Designing a nanobody against a phasin protein

The target is a phasin protein from Insolitispirillum peregrinum, possibly a single domain of it.

Target sequence: MSDIDLQDLSKAELIALIQRNIPFFRPTHLLEVRINTLERKATAAFDAYVCASKRSRDAAQPLQQAWAAFRSEGSPAALETATKKQLEWDTAHTEANKHYAQYTRLENAAHQLRTKLLTL

Starting nanobody, numbered sequentially rather than by an antibody scheme: QVQLVESGGGLVQAGGSLRLSCAASGRTLRHYSVAWFRQAPGKEREFVAAVLVDGSIYYADSVKGRFTISRDNAKNTVFLQMNSLKPEDTAVYYCAAKQYNDDNLGESSFDYWGQGTQVTVSS

This is the structural model for those sequences.
């Protein structure tokens, strides 16, 4: 196996090689590669979630203050400001939710595979 | 599901130091906000310290300057270094975790809990 240059093989030849050599591959190694890939992608999604959720959290007090000003003054300018702040918060919040959902899918998939690995 | 196990508690004289550990299994703590709570006999559980997923750190006023919380992702562990201990610090210390990136430090916002470790500070 270590003496084969896999770069010289076509896709069909690679598939055939793997199929004929399944008894010599360690299934736990291939599973570990998949788990590591999922975990790396999950970490990237989580980092994006942390970034977007921090923008949403940092926007929360200015948003609250803008609505308080509109409730006190009632002016069209105060309403426009509060509406714009609400859109900014909603956008960051929606982005954070998308990244968190991605993270959850990837992390749960990795966790399920890691649990299977521990039982082999 | 993350499982948390506290260790490092014990008996120490006033003015002494202890280092508590919260070790996790099942999931990486990198993606969790982690907090320490404590409960003295006959009292309600109270917040001690937290390290959030975004790196923000919070302390209860009663422990500021004496306690230091830190995270070691390589060991999958969160530590609480407790210096200048007082008899009032005597309690069972609990580690708690949540995945949400917010600054709600109430005990009800934490989803996962360890079983606790006893810290006793004698005069």
């Amino acid at each position: 196996m270590s003496d084969i240059d896999l770069q010289d093989l076509s896709k069909a030849e690679l598939i055939a090689l793997i199929q004929r050599n399944i008894p010599f591959f360690r299934p736990t190694h291939l599973l570990e590669v998949r788990i590591n890939t999922l975990e790396r992608k999950a970490t990237a999604a989580f980092d994006a979630y942390v970034c977007a959720s921090k923008r949403s959290r940092d926007a929360a007090q200015p948003l609250q203050q803008a609505w308080a000003a509109f409730r006190s003054e009632g002016s069209p300018a105060a309403l426009e400001t509060a509406t714009k702040k609400q859109l900014e918060w909603d956008t960051a919040h929606t982005e954070a939710n998308k990244h968190y959902a991605q993270y959850t899918r990837l992390e749960n998939a990795a966790h399920q595979l890691r649990t299977k690995l521990l039982t082999l | 599901q993350v499982q948390l196990v506290e260790s490092g508690g014990g008996l120490v004289q006033a003015g002494g130091s202890l280092r508590l550990s919260c070790a996790a299994s099942g999931r990486t703590l990198r993606h969790y906000s982690v907090a320490w709570f404590r409960q003295a006999p006959g009292k309600e559980r109270e917040f001690v310290a937290a390290v959030l997923v975004d790196g923000s750190i919070y302390y209860a006023d009663s422990v500021k300057g004496r306690f230091t919380i830190s995270r070691d992702n390589a060991k999958n562990t969160v530590f609480l270094q407790m210096n200048s201990l007082k008899p009032e610090d005597t309690a069972v210390y609990y580690c708690a975790a949540k995945q949400y990136n917010d600054d709600n430090l109430g005990e009800s916002s934490f989803d996962y809990w360890g079983q606790g470790t006893q810290v006793t500070v004698s005069s």

All structures and binding outcomes here are computer predictions, not measurements.

1. Does Gln99Val, replacing a CDR3 residue that hydrogen-bonds to the target's Tyr100 and Tyr103, make the nanobody a weaker binder? Not weaker, just about equivalent in the prediction, so the starting design remains the running best. Valine gives up both bonds and rests against target Tyr100, while binder Ser56 gains a hydrogen bond to target Arg57. The gains may offset the losses.

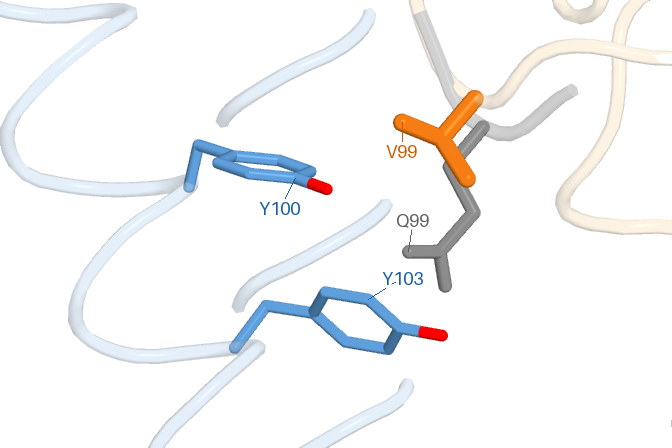
Gln99Val beside target Tyr100 and Tyr103, with the old side chain gray, the new one orange and the target's residues blue. Dashes in these pictures mark polar contacts in a single prediction; some don't hold up in repeat predictions, and the text doesn't count them.

2. How does His31Phe rate, given that this CDR1 histidine touches target Phe46 and Tyr103 and hydrogen-bonds to the latter? Beneficial, by prediction, and it becomes the running best. Phenylalanine lies against target Thr43 and Phe46, a patch that may prefer a nonpolar ring. Elsewhere, binder Asp54, Asn101 and Asp103 gain contacts with target Lys54, Val50 and Arg57, respectively. Binder Arg27 leaves target Asn108 and His111, and binder Gln99 loses its bond to target Tyr100.

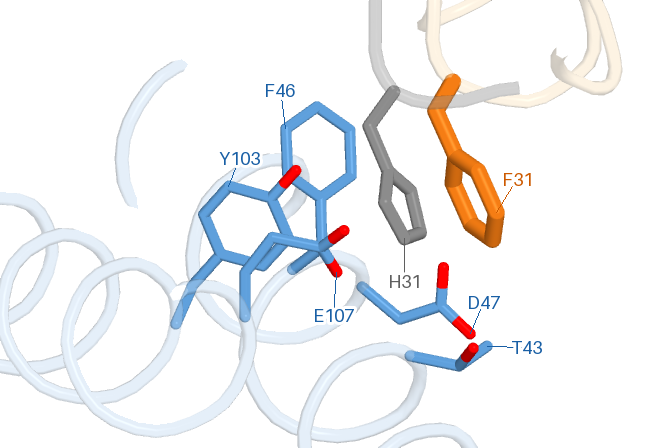
His31Phe with target Thr43, Phe46, Asp47, Tyr103 and Glu107.

3. Is Arg27Tyr with Asp54Gln an improvement, when Arg27 in CDR1 now forms a salt bridge with target Glu107, and Asp54 in CDR2 pairs with target Arg57 and touches Lys54? No, it is predicted to be a large step backward. The model finds no reliable placement for the variant. Losing both charge pairs is a plausible cause, though the effects cannot be separated.

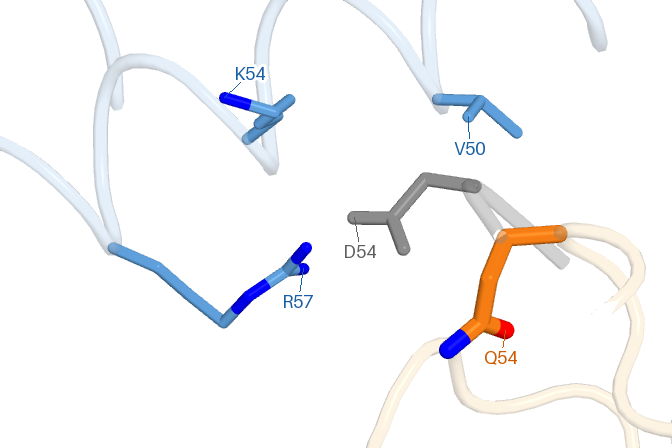
Asp54Gln with target Val50, Lys54 and Arg57.

4. Does Gln99Phe disrupt association, given that the binder's glutamine now leans on and hydrogen-bonds to target Tyr103? Yes, predicted association is severely disrupted. No new contacts can be trusted, but a rigid aromatic ring may be too bulky where the smaller valine is tolerated.

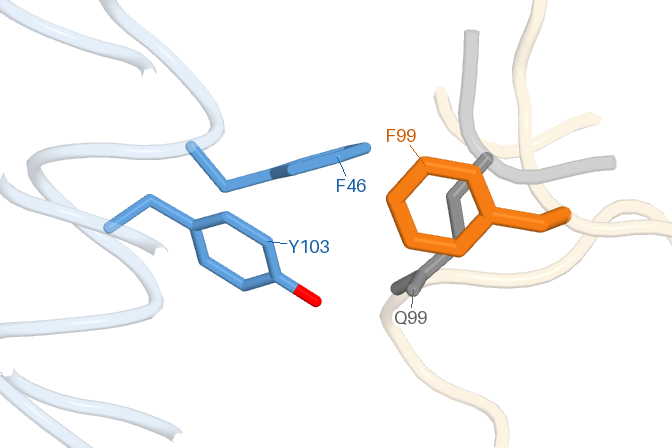
Gln99Phe with target Phe46 and Tyr103.

5. Binder Phe31 touches target Thr43 and Phe46, and Asn101 in CDR3 hydrogen-bonds to target Tyr49, Val50, Ser53 and Arg57. Would Phe31Asp with Asn101Trp outcompete the running best? No, it is expected to lose badly, and its placement is uncertain. A charge on the nonpolar patch, a large ring in the hydrogen-bond network, or both could be responsible.

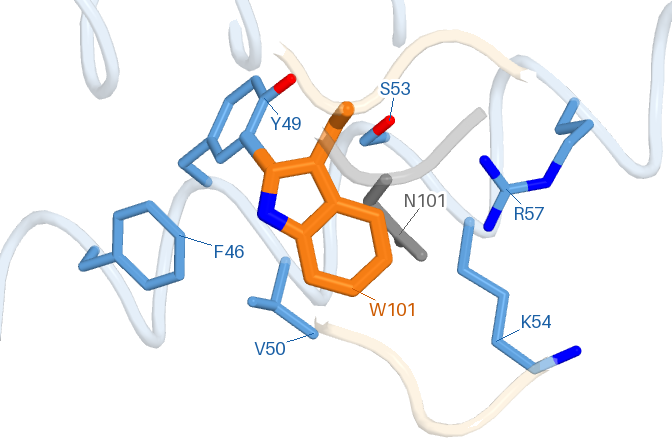
Asn101Trp with target Tyr49, Val50, Ser53 and Arg57.

6. Does Asp54Tyr compromise binding, at the CDR2 position that meets target Lys54 and pairs with Arg57? Yes, modelled binding is heavily compromised, and no dependable complex emerges. This change stands alone, which suggests that the aspartate's negative charge or small size matters beside these basic residues.

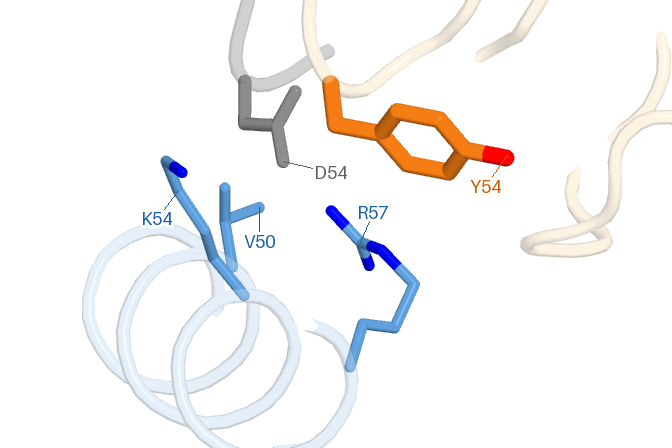
Asp54Tyr with target Val50, Lys54 and Arg57.

7. Does Arg30Asn, replacing the CDR1 partner in a salt bridge with target Asp47, make a weaker binder? Yes, a far weaker one in the prediction, with no clear docking position. Asparagine is short and neutral, so it probably lacks both the reach and the charge to hold Asp47.

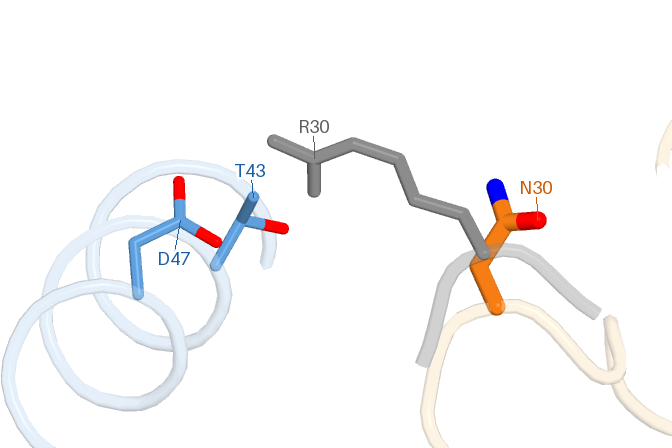
Arg30Asn with target Thr43 and Asp47.

8. How does Gln99Asp rate as a change to the binder glutamine that touches and hydrogen-bonds to target Tyr103? Very harmful, the model predicts. Its contacts are unresolved, but shielding a charge from water next to the target's aromatic rings would probably be costly.

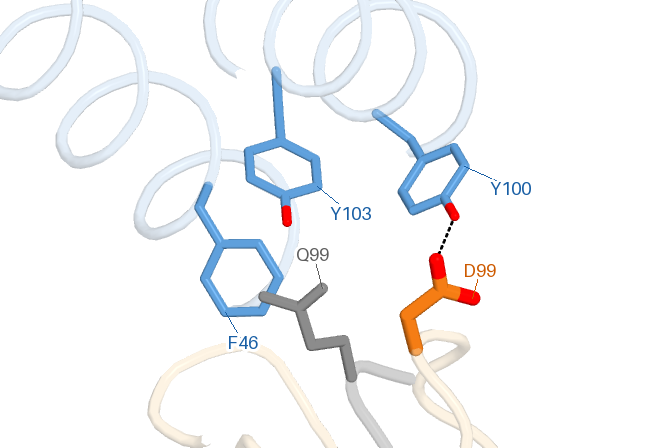
Gln99Asp with target Phe46, Tyr100 and Tyr103.

9. Binder Arg27 pairs with target Glu107, and binder Asn101 hydrogen-bonds along the target helix from Tyr49 to Arg57. Is Arg27Tyr with Asn101Gln an improvement on the running best? No, predicted binding falls sharply, leaving no credible arrangement to inspect. Glutamine's extra carbon may push its amide out of position, although the tyrosine could equally be to blame.

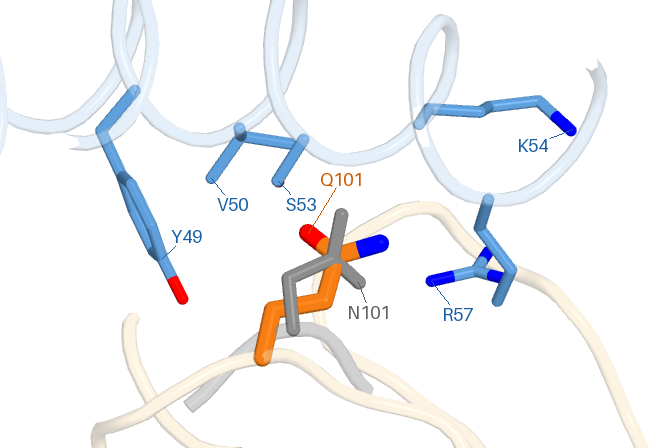
Asn101Gln, laid onto the earlier design's pose, with target Tyr49, Val50, Ser53 and Arg57.

10. In CDR2, Leu52 only grazes target Arg57, while Val53 sits against target Phe46 and Val50. Does Leu52Asp with Val53Met disrupt association? Yes, computed association is strongly disrupted, and the binder's position is unclear. Leucine may help shape the loop, or methionine may crowd the nonpolar patch.

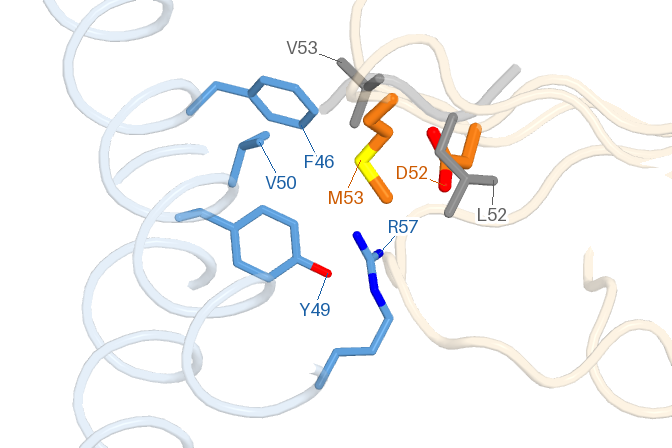
Leu52Asp and Val53Met with target Phe46, Tyr49, Val50 and Arg57.

11. Would Phe31Met with Asn101Phe outcompete the running best, whose Phe31 covers target Thr43 and Phe46 and whose Asn101 bonds to target Ser53 and its neighbors? No, it is predicted to lose by a wide margin, without a convincing fit. Methionine keeps position 31 nonpolar, so suspicion leans toward the loss of asparagine's amide, but neither change is tested alone.

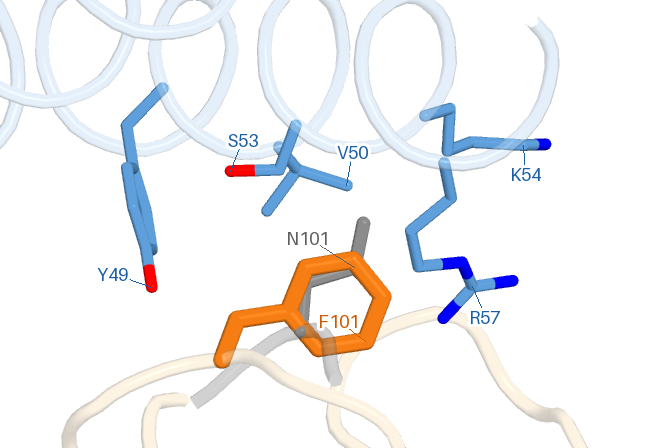
Asn101Phe with target Tyr49, Val50, Ser53 and Arg57.

12. Does Gln99Pro compromise binding, replacing the CDR3 glutamine that rests on and hydrogen-bonds to target Tyr103? It doesn't; it strengthens predicted binding and joins His31Phe in the running best. The Tyr103 contacts give way to a hydrogen bond from proline's backbone to target Tyr100. Proline is compact and uncharged like valine, and its ring may also hold the loop in a useful shape.

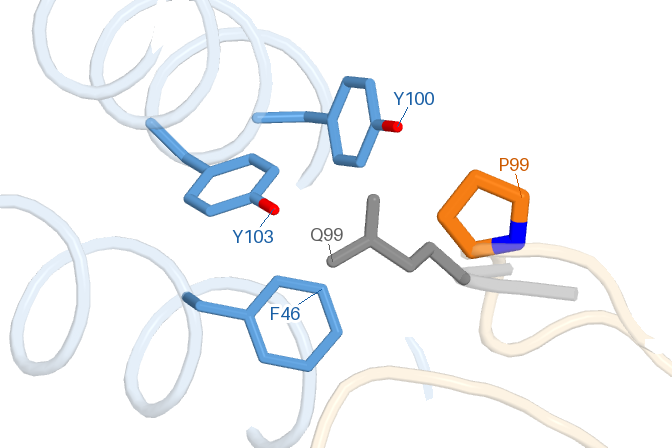
Gln99Pro with target Phe46, Tyr100 and Tyr103.

13. Does Leu52Asn make a weaker binder, when this CDR2 leucine merely brushes target Arg57? Yes, it is expected to be far weaker, and the model cannot place it with confidence. So slight a contact does not explain the result. Both variants with a polar residue here fare poorly, so leucine may support the nanobody's own structure.

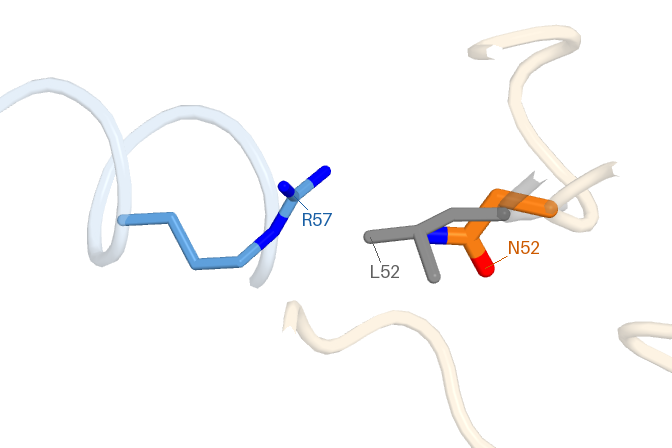
Leu52Asn with target Arg57.

14. Is Tyr100Asn an improvement, given that the binder's Tyr100 in CDR3 lies against the target's own Tyr100? No, predicted binding is roughly equal, and the running best keeps its tyrosine. Asparagine makes only glancing contact with target Tyr49, and binder Asn101 loses its bond to the backbone of target Val50. Neither the ring nor that bond appears essential.

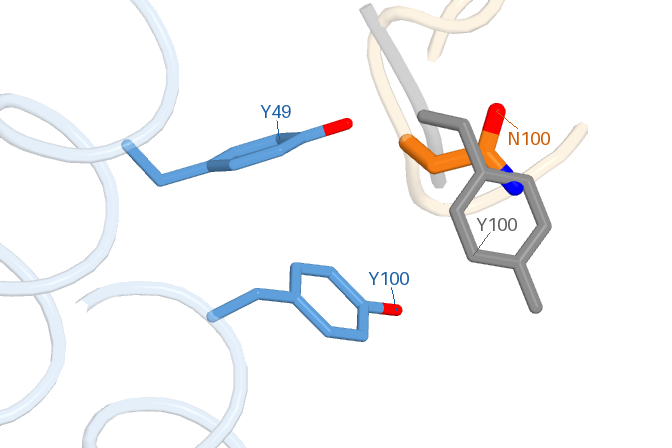
Binder Tyr100Asn with target Tyr49 and Tyr100.

15. Binder Phe31 meets target Thr43 and Phe46, and binder Asp54 meets target Lys54 and Arg57. Does Phe31Asp with Asp54Ile disrupt association? Yes, modelled association suffers greatly, and no trustworthy interface remains. The variant puts a charge at a nonpolar contact and removes one from a salt bridge, and either might suffice.

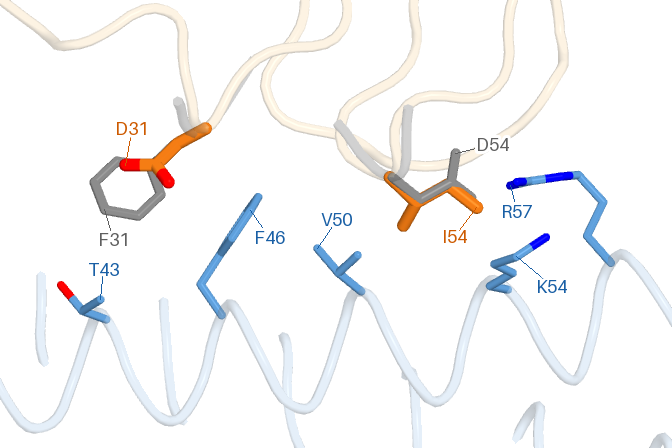
Phe31Asp and Asp54Ile, laid onto the earlier design's pose, with target Thr43, Phe46, Lys54 and Arg57.

16. Would Arg27His with Val53Pro outcompete the running best, whose Arg27 pairs with target Glu107 and whose Val53 touches target Phe46 and Val50? Yes, it is predicted to win by a wide margin, and both changes are kept. Histidine hydrogen-bonds to Glu107 in place of the salt bridge, and proline retains only the Phe46 contact. Binder Phe31 now reaches target Tyr103, and binder Asn101 rests against target Val50 instead of bonding to its backbone. A stiffer CDR2 or a shorter side chain at position 27 may let the loops settle better, but the credit belongs to the pair.

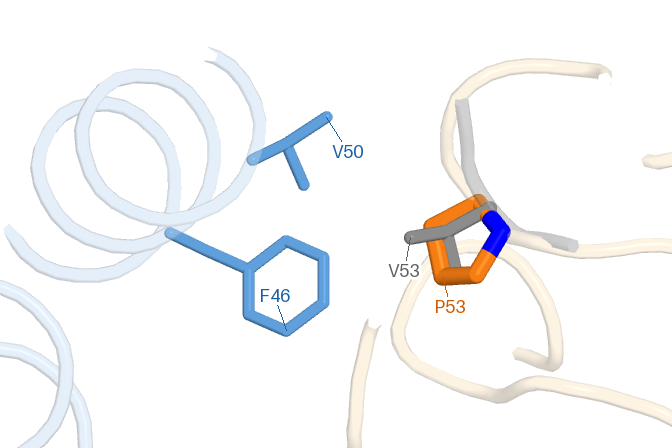
Val53Pro with target Phe46 and Val50.

The best design overall carries Arg27His, His31Phe, Val53Pro and Gln99Pro. It is predicted to bind far better than the start, and its interface is modelled with confidence.

Final sequence: QVQLVESGGGLVQAGGSLRLSCAASGHTLRFYSVAWFRQAPGKEREFVAAVLPDGSIYYADSVKGRFTISRDNAKNTVFLQMNSLKPEDTAVYYCAAKPYNDDNLGESSFDYWGQGTQVTVSS

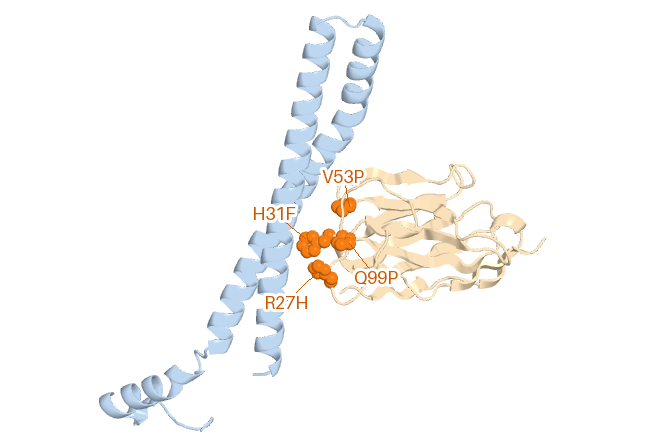
The whole final complex, with the target pale blue, the binder pale orange and the side chains that differ from the start as orange spheres.

What does this target want from a binder? The predictions favor nonpolar contacts on its helical face, flanked by complementary charges. Binder Phe31 covers target Thr43, Phe46 and Tyr103, with a compact Pro53 also meeting Phe46. A positive residue at binder position 30 pairs with target Asp47, and a negative one at 54 pairs with target Arg57. At binder position 27, a hydrogen bond to target Glu107 appears sufficient, at least alongside Pro53.

In CDR3, the predictions favor proline at 99 and tolerate asparagine at 100. They also support keeping Asn101 against target Tyr49, Val50, Ser53 and Arg57, although that evidence comes only from paired changes. They disfavor removing the charges at binder positions 30 and 54, placing an aromatic or acidic residue at 99, and making Leu52 polar, however little it touches the target.